# Fitting a nanobody to the surface of MraZ

The surface covered by this nanobody on MraZ, a bacterial transcriptional regulator, spans helices, strands and loops. The helices offer leucine and phenylalanine side chains, the strands carry two tryptophans, and the loops supply hydrogen-bonding groups. All structures and binding effects described here come from computation, and none has been measured at the bench.

Target sequence: MLFLGEYDYTIDAKQRLAIPAEVRDVLNPEVHGAAFIAAPGGNGSLWLWPEKTFERLSTEFDSSLLGDDQLDDFERLMFSQAARVPLDSAGRVRLPARLLTQYGLKDSVKVLGVRDHLELVDPVEWEAERKRLEPAKEEMIKSARRTMADRRRKLDQ

Starting nanobody: QVQLVESGGGLVQAGGSLRLSCAASGFTNGILLMAWYRQAPGKQRELVAAIVNGRDTLYADFVKGRFTISRGNAKNTVYLQMNSLSVEDTAVYYCATLNIGPGGRLEDYWGQGTQVTVSS

Predicted starting complex, target first:
Amino acid sequence: MLFLGEYDYTIDAKQRLAIPAEVRDVLNPEVHGAAFIAAPGGNGSLWLWPEKTFERLSTEFDSSLLGDDQLDDFERLMFSQAARVPLDSAGRVRLPARLLTQYGLKDSVKVLGVRDHLELVDPVEWEAERKRLEPAKEEMIKSARRTMADRRRKLDQ
Amino acid sequence: QVQLVESGGGLVQAGGSLRLSCAASGFTNGILLMAWYRQAPGKQRELVAAIVNGRDTLYADFVKGRFTISRGNAKNTVYLQMNSLSVEDTAVYYCATLNIGPGGRLEDYWGQGTQVTVSS
């Protein structure tokens, strides 16, 4: 399973967001489940995980950092801010309004495929981040090409 | 993999200030939190401060407003501003990250530490 690409989508009046067809086509309900988990992701963004992938995340909360009493509150915050969002028959998920507000997501969103999860970002913020990353683009492309060549040999499409 | 490099430690008089920095490099996209820990001789390593999800801060009770964790710009850098230092703050200070990796697996990474010595 490999999530790829960058998609300009809208969140409709019922708070629904389409999941890209390319993403849906590589999901296997037996392995990934029939839903996503919307949860806090890296760098303060909102990520969508296949639900069975996120289930494994929750069983791996025994790192030395998370064993600290002051970080017990991190687990409560992380899981209380997560939401299970089932795929509907039209290939959409409904995002809770509290998460849209918390992450500054409005009617326009950028959906990024990032290997095993999706990132939901504000289009304006993503454009600014993309410009910041542009100077390192050549080295990033070289690294990505090596990774993709290995994974392409393993993918069925 | 994430690599963490601390700097800014040293010798300081009681009542003085130091600013520690930690720069993360490598696969930093999955960092969920960055934290400072410390370990004094003969004691267990303990949390000092953390910044969670790039915005929420947590502090150990012993900090009592003396220390401030803050985020650097787009370099995945965190700072620990330490004010009103006392001899009890003498320790090795470690930067740490909690990362979400492939398949949603959580991993923690640790720096090698930087010595802070507070003299009376």

Numbering is sequential along each chain and follows no antibody scheme. Every substitution is in the binder, either in its framework or in the binding loops CDR1, CDR2 and CDR3. Each mutant is built from and compared with the incumbent, the best design so far.

## 1. G30W/L58A

Is the predicted effect of G30W/L58A on affinity positive, negative or null?

Prediction: Strongly negative, so the starting design stays. Binder G30 in CDR1 grazes target G42 and W47, while binder L58 in CDR2 grazes target Q70 and L71. The mutant cannot be placed reliably. Tryptophan may crowd a tight space, but the shortened leucine could also matter.

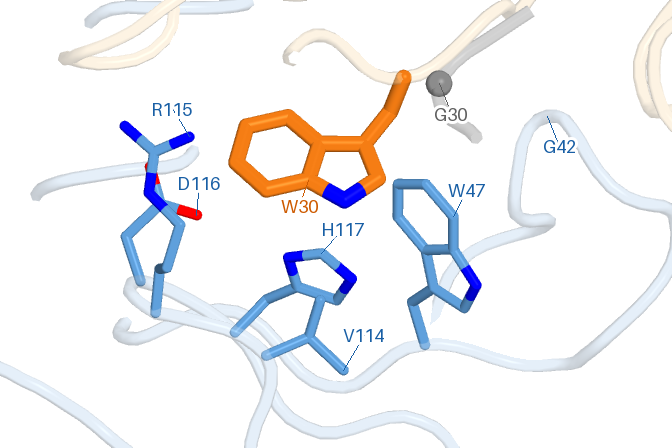
G30W with target residues including G42, W47 and R115; the old side chain is gray, the new one orange and the target blue. The close-ups each come from a single predicted structure, whose polar contacts are dashed; only those that persist from model to model count as bonds in the text.

## 2. T28Q/G104L

Does modelled binding survive T28Q/G104L intact?

Prediction: Yes, about unchanged, and the incumbent stays. CDR1 position 28 brushes target N43 with either side chain. In CDR3, leucine packs against target W49 and T53 where glycine makes only glancing contacts, yet the pair brings no net benefit.

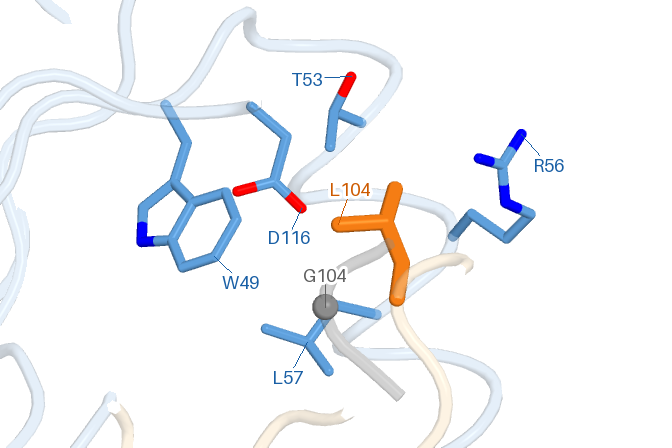
G104L beside target W49, T53, R56, L57 and D116.

## 3. I31N/G101R

Is predicted binding lower or higher after I31N/G101R?

Prediction: Neither; it is essentially the same, and the pair is dropped. CDR1 position 31 loses its backbone hydrogen bond with target N43, and the new CDR3 arginine sits near the like-charged target R151. Added CDR2 contacts with target G44, D73 and L77 may offset these changes.

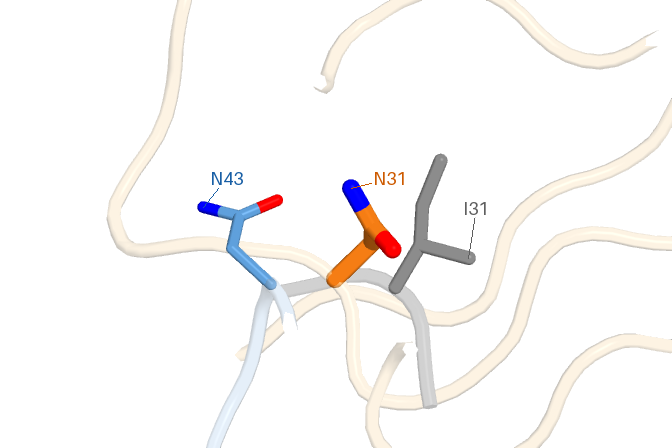
I31N beside target N43.

## 4. T97S

If T97S is made, would you expect a stronger or weaker binder?

Prediction: Neither; it is comparable to before, and threonine stays. Serine keeps the hydroxyl and sheds a methyl group at a CDR3 position that only skims target L65 in both designs.

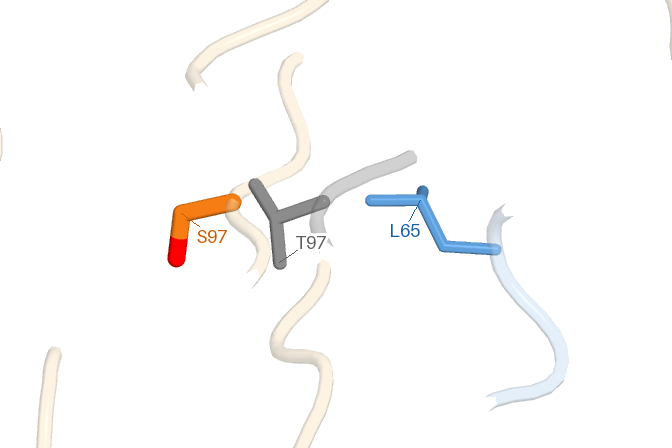
T97S beside target L65.

## 5. V52I/G103S

Would V52I/G103S be preferred over the incumbent for engaging the target?

Prediction: No, the incumbent is expected to bind better. Its CDR2 V52 rests against target F74, and its CDR3 G103 makes a backbone hydrogen bond to target D116. Extra bulk could disturb either contact, but the mutant has no dependable pose to show which.

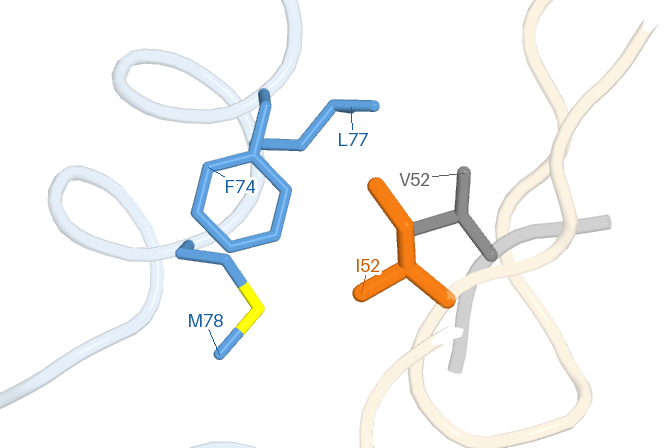
V52I beside target F74, L77 and M78.

## 6. G104A

How would you describe the computed impact of G104A on binding?

Prediction: Positive, most likely, and this mutant becomes the incumbent. Glycine at this CDR3 position only grazes the target, whereas alanine packs against target W49, T53 and L57. Its methyl group plausibly fills a small gap. The leucine in mutant 2 does not pack on L57, which suggests that fit matters more than size.

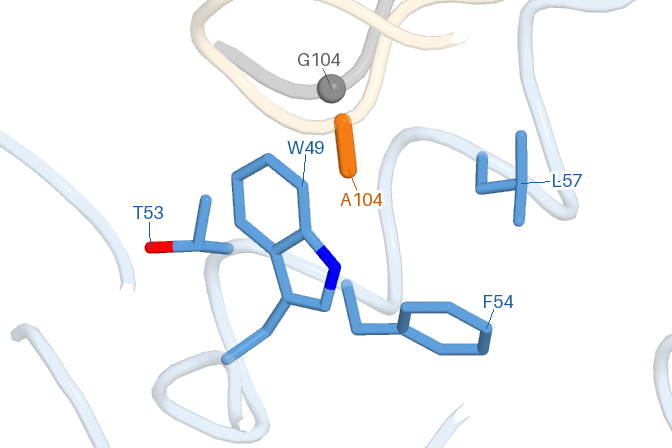
G104A beside target W49, T53, F54 and L57.

## 7. T28I/N29S

Is the modelled effect of T28I/N29S on affinity positive, negative or null?

Prediction: Null, and the incumbent stays. In CDR1, T28 hydrogen-bonds to target N43, and N29 to target N43 and E119. Their replacements make only light contact. These bonds appear dispensable, or else new CDR2 packing on target D73 and Y103 compensates.

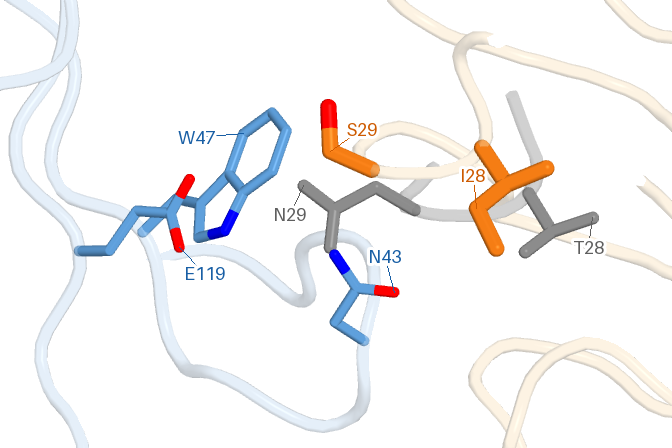
N29S and T28I with target N43, W47 and E119.

## 8. G101L/A104G

Does predicted binding survive G101L/A104G intact?

Prediction: No, it weakens, and the mutant is set aside. In CDR3, position 101 goes from brushing target W49 to having no steady partner, while position 104 gives up its packing on target W49, T53 and L57. Reversing mutant 6 is the likeliest cause.

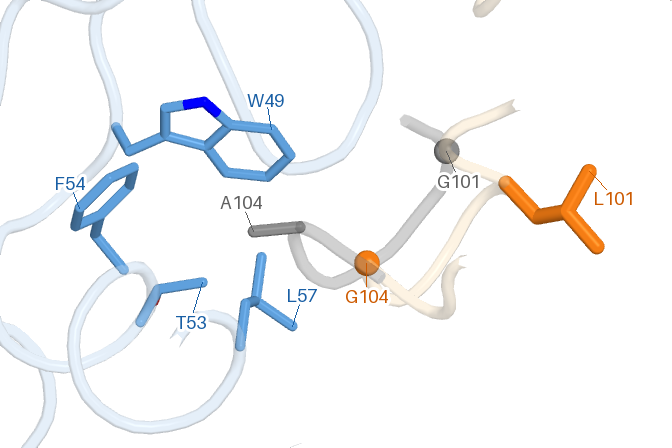
A104G and G101L with target W49, T53, F54 and L57.

## 9. T97W

Is computed binding lower or higher after T97W?

Prediction: Neither; it is much the same, so threonine stays. Even tryptophan only skims target L65, and added CDR1 packing on target W47, L65 and M140 brings no clear gain. With serine also neutral, binder position 97 seems indifferent to size.

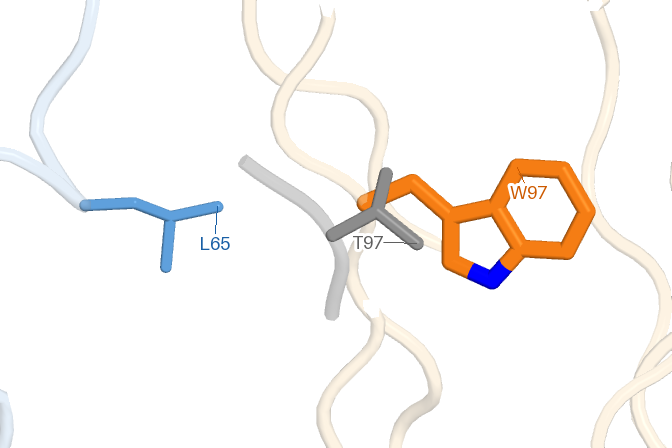
T97W beside target L65.

## 10. G30L/A96I

Would you expect G30L/A96I to give a stronger or weaker binder?

Prediction: Much weaker, and the pair is discarded. In the incumbent, G30 lies lightly against target G42 and W47, and A96 in CDR3 packs on target L65. No trustworthy pose emerges for the mutant. The resemblance to mutant 1 suggests crowding at position 30, though isoleucine could also be too large.

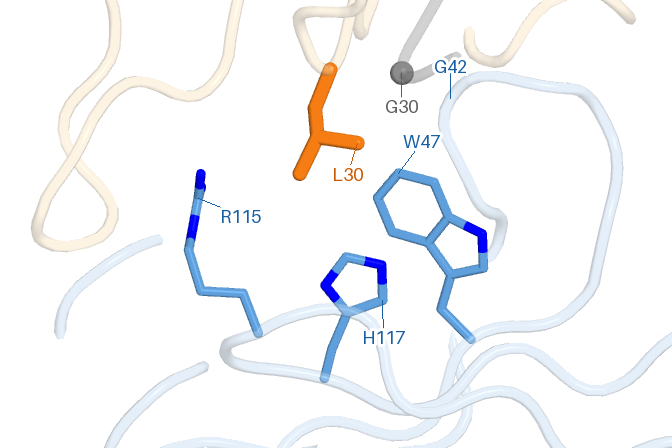
G30L beside target G42, W47, R115 and H117.

## 11. N29D/A104G

Would N29D/A104G be preferred over the incumbent?

Prediction: No, the incumbent is modelled to bind better and stays. Binder position 29 loses its hydrogen bonds to target N43 and E119, and aspartate may be repelled by that glutamate. However, serine loses those bonds without net cost in mutant 7, so the missing packing of binder A104 may be explanation enough.

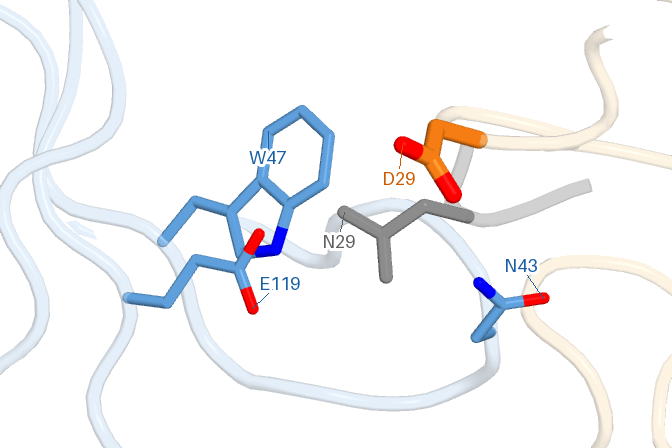
N29D beside target N43, W47 and E119.

## 12. L32Y/R105K

How would you describe the predicted impact of L32Y/R105K on binding?

Prediction: Negative, most likely, and neither substitution is kept. Tyrosine in CDR1 retains leucine's packing on target G41, F74 and M78 and adds P40, while CDR3 position 105 still just grazes target E60. Binder N29 loses its bond to target E119, but the contacts do not clearly explain the decline.

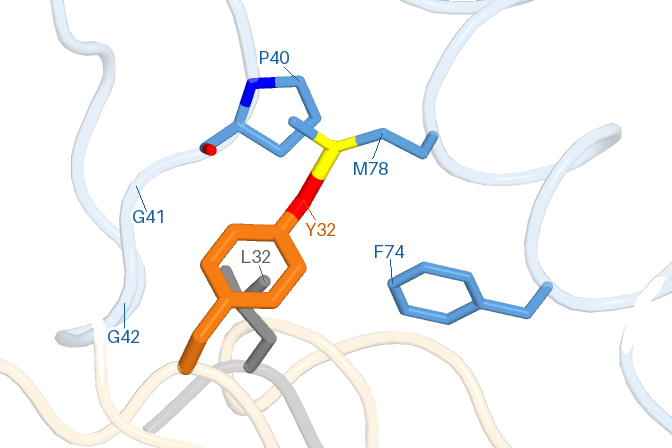
L32Y beside target P40, G41, G42, F74 and M78.

## 13. N99Q/D108K

Is the computed effect of N99Q/D108K on affinity positive, negative or null?

Prediction: Positive, and both CDR3 substitutions join G104A in the incumbent. Position 99 has no lasting target contact either way. Lysine at 108 keeps the packing on target L65 and adds a salt bridge to target D62 and a hydrogen bond to target S64. Charge complementarity is a plausible reason, although the substitutions are not separated and polar contacts elsewhere are both gained and lost.

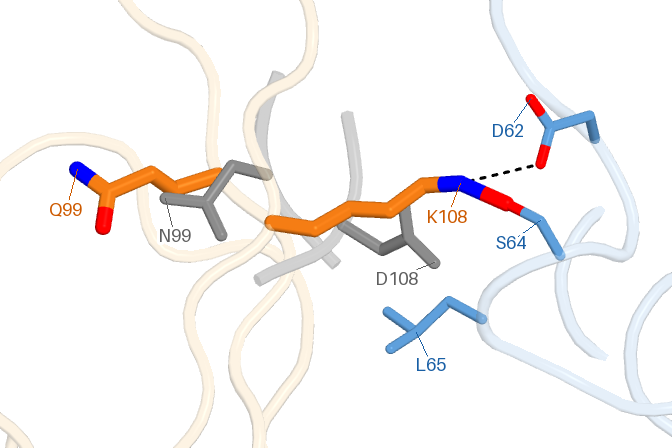
D108K and N99Q with target D62, S64 and L65.

## 14. L58H/Y59A

Does modelled binding survive L58H/Y59A intact?

Prediction: No, it weakens sharply, and the incumbent stays. In CDR2, L58 lies across target D73, F74 and L77, while Y59 only brushes target Q70. The mutant's placement is uncertain. Both this pair and mutant 1 remove L58, hinting that the helix favors leucine, though neither isolates it.

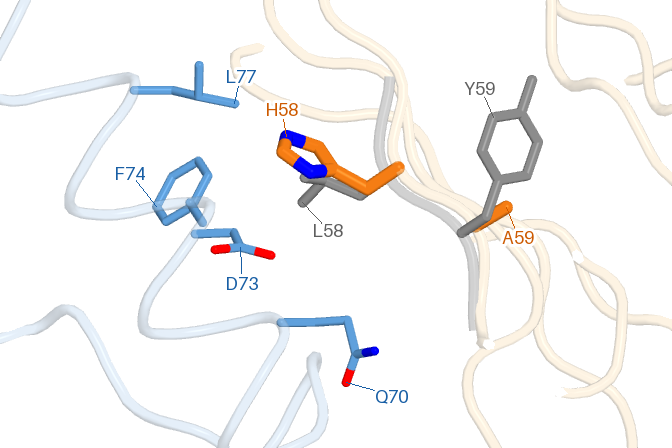
L58H and Y59A laid onto the earlier design's pose, with target Q70, D73, F74 and L77.

## 15. N29G/L33Y

Is predicted binding lower or higher after N29G/L33Y?

Prediction: Lower, so both CDR1 substitutions are dropped. Position 29 loses its hydrogen bond to target E119. Tyrosine at 33 packs on target L66 and F74 as leucine does, but framework Y37 loses its packing on L66. A looser loop or a bulkier ring could be responsible.

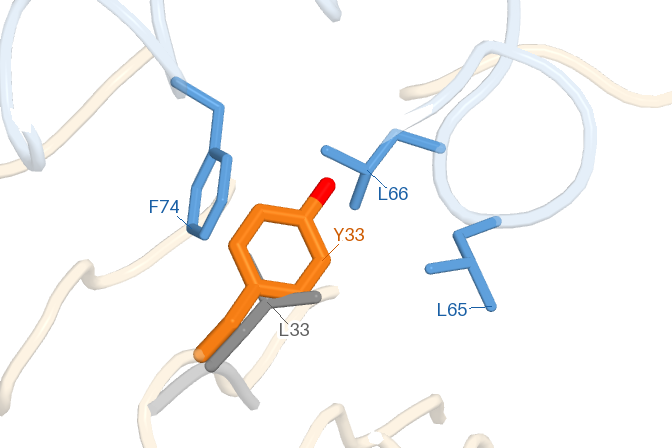
L33Y beside target L65, L66 and F74.

## 16. I100L

If I100L is made, would you expect a stronger or weaker binder?

Prediction: Much weaker, and isoleucine stays. Both isomers at this CDR3 position pack against target W47, W49 and L57, and changes elsewhere are modest, so the contacts leave the large drop unexplained. Isoleucine branches closer to the backbone, which may suit the loop's shape or the fit against the tryptophans.

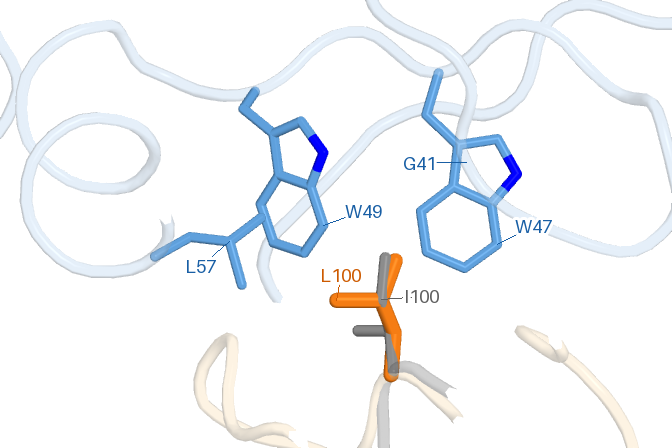
I100L beside target G41, W47, W49 and L57.

## 17. Y59R/G101L

Would Y59R/G101L be preferred over the incumbent for engaging the target?

Prediction: Yes, it is expected to bind better and becomes the incumbent. CDR2 position 59 loses its slight touch on target Q70, and neither new side chain holds a steady target contact. Elsewhere, binder K75 gains a salt bridge to target E129, binder G103 a backbone bond to target D116, and binder A104 packing on target L57, while some other packing is lost. The benefit seems indirect and cannot be assigned to either substitution.

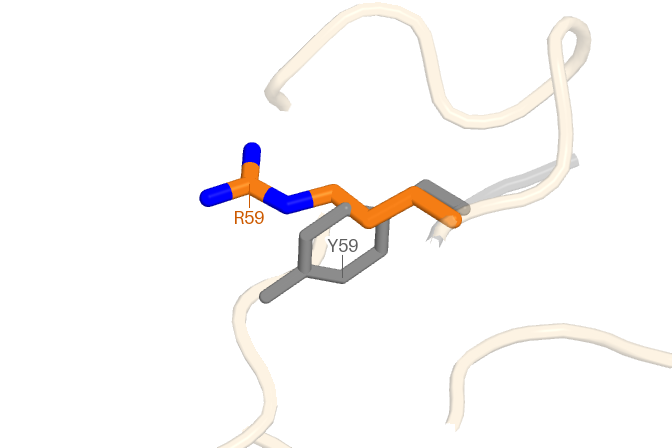
Y59R, with no target residue close enough to be drawn.

## 18. G30F/L32W

How would you describe the modelled impact of G30F/L32W on binding?

Prediction: Strongly negative, most likely, and the incumbent stays. Phenylalanine trades glycine's backbone bond to target N43 for packing on target W47 and V114. Tryptophan leaves target F74, keeps M78 and reaches P40, G41 and L57. The pose shifts, and binder T28 and I31 also lose their backbone bonds to target N43, suggesting that the large rings displace CDR1.

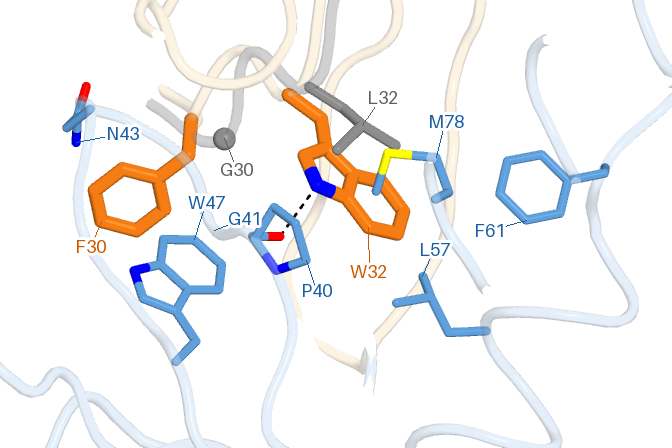
L32W and G30F with target residues including P40, N43, W47, L57 and M78.

## What MraZ wants from a binder

The best design overall carries Y59R/N99Q/G101L/G104A/D108K. It is predicted to bind far better than the starting nanobody, with moderate confidence in its modelled interface.

Final nanobody: QVQLVESGGGLVQAGGSLRLSCAASGFTNGILLMAWYRQAPGKQRELVAAIVNGRDTLRADFVKGRFTISRGNAKNTVYLQMNSLSVEDTAVYYCATLQILPGARLEKYWGQGTQVTVSS

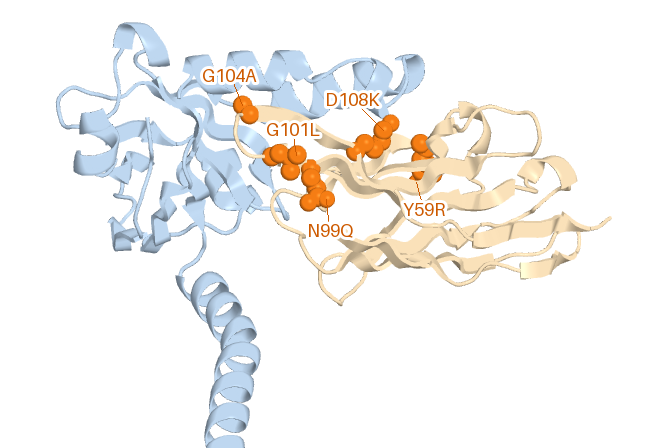
The whole final complex, with the target pale blue, the binder pale orange and the side chains that differ from the start as orange spheres.

The predictions favor closely fitted aliphatic side chains. Binder L32, L33, V52 and L58 surround target F74, binder L98 meets target L65, and binder L106 covers target L57 and F61. The clearest preferences, each isolated by a single substitution, are isoleucine over leucine at 100, against target W47 and W49, and alanine over glycine at 104, beside target L57.

Around this core, the models favor backbone hydrogen bonds from CDR1 to target N43 and from CDR3 to target D116, with polar CDR2 residues engaging target Q81, Q102 and Y103. Lysine at binder 108 appears to suit the region of target S64 and L65, although its salt bridge to target D62 is absent from the final model. Y59R/G101L is favored as a pair despite lacking direct contacts.

The predictions argue against enlarging binder G30, placing aromatic rings at 32 or 33, and replacing L58, though all of that evidence comes from paired substitutions. On this surface, added bulk can create contacts without improving predicted binding.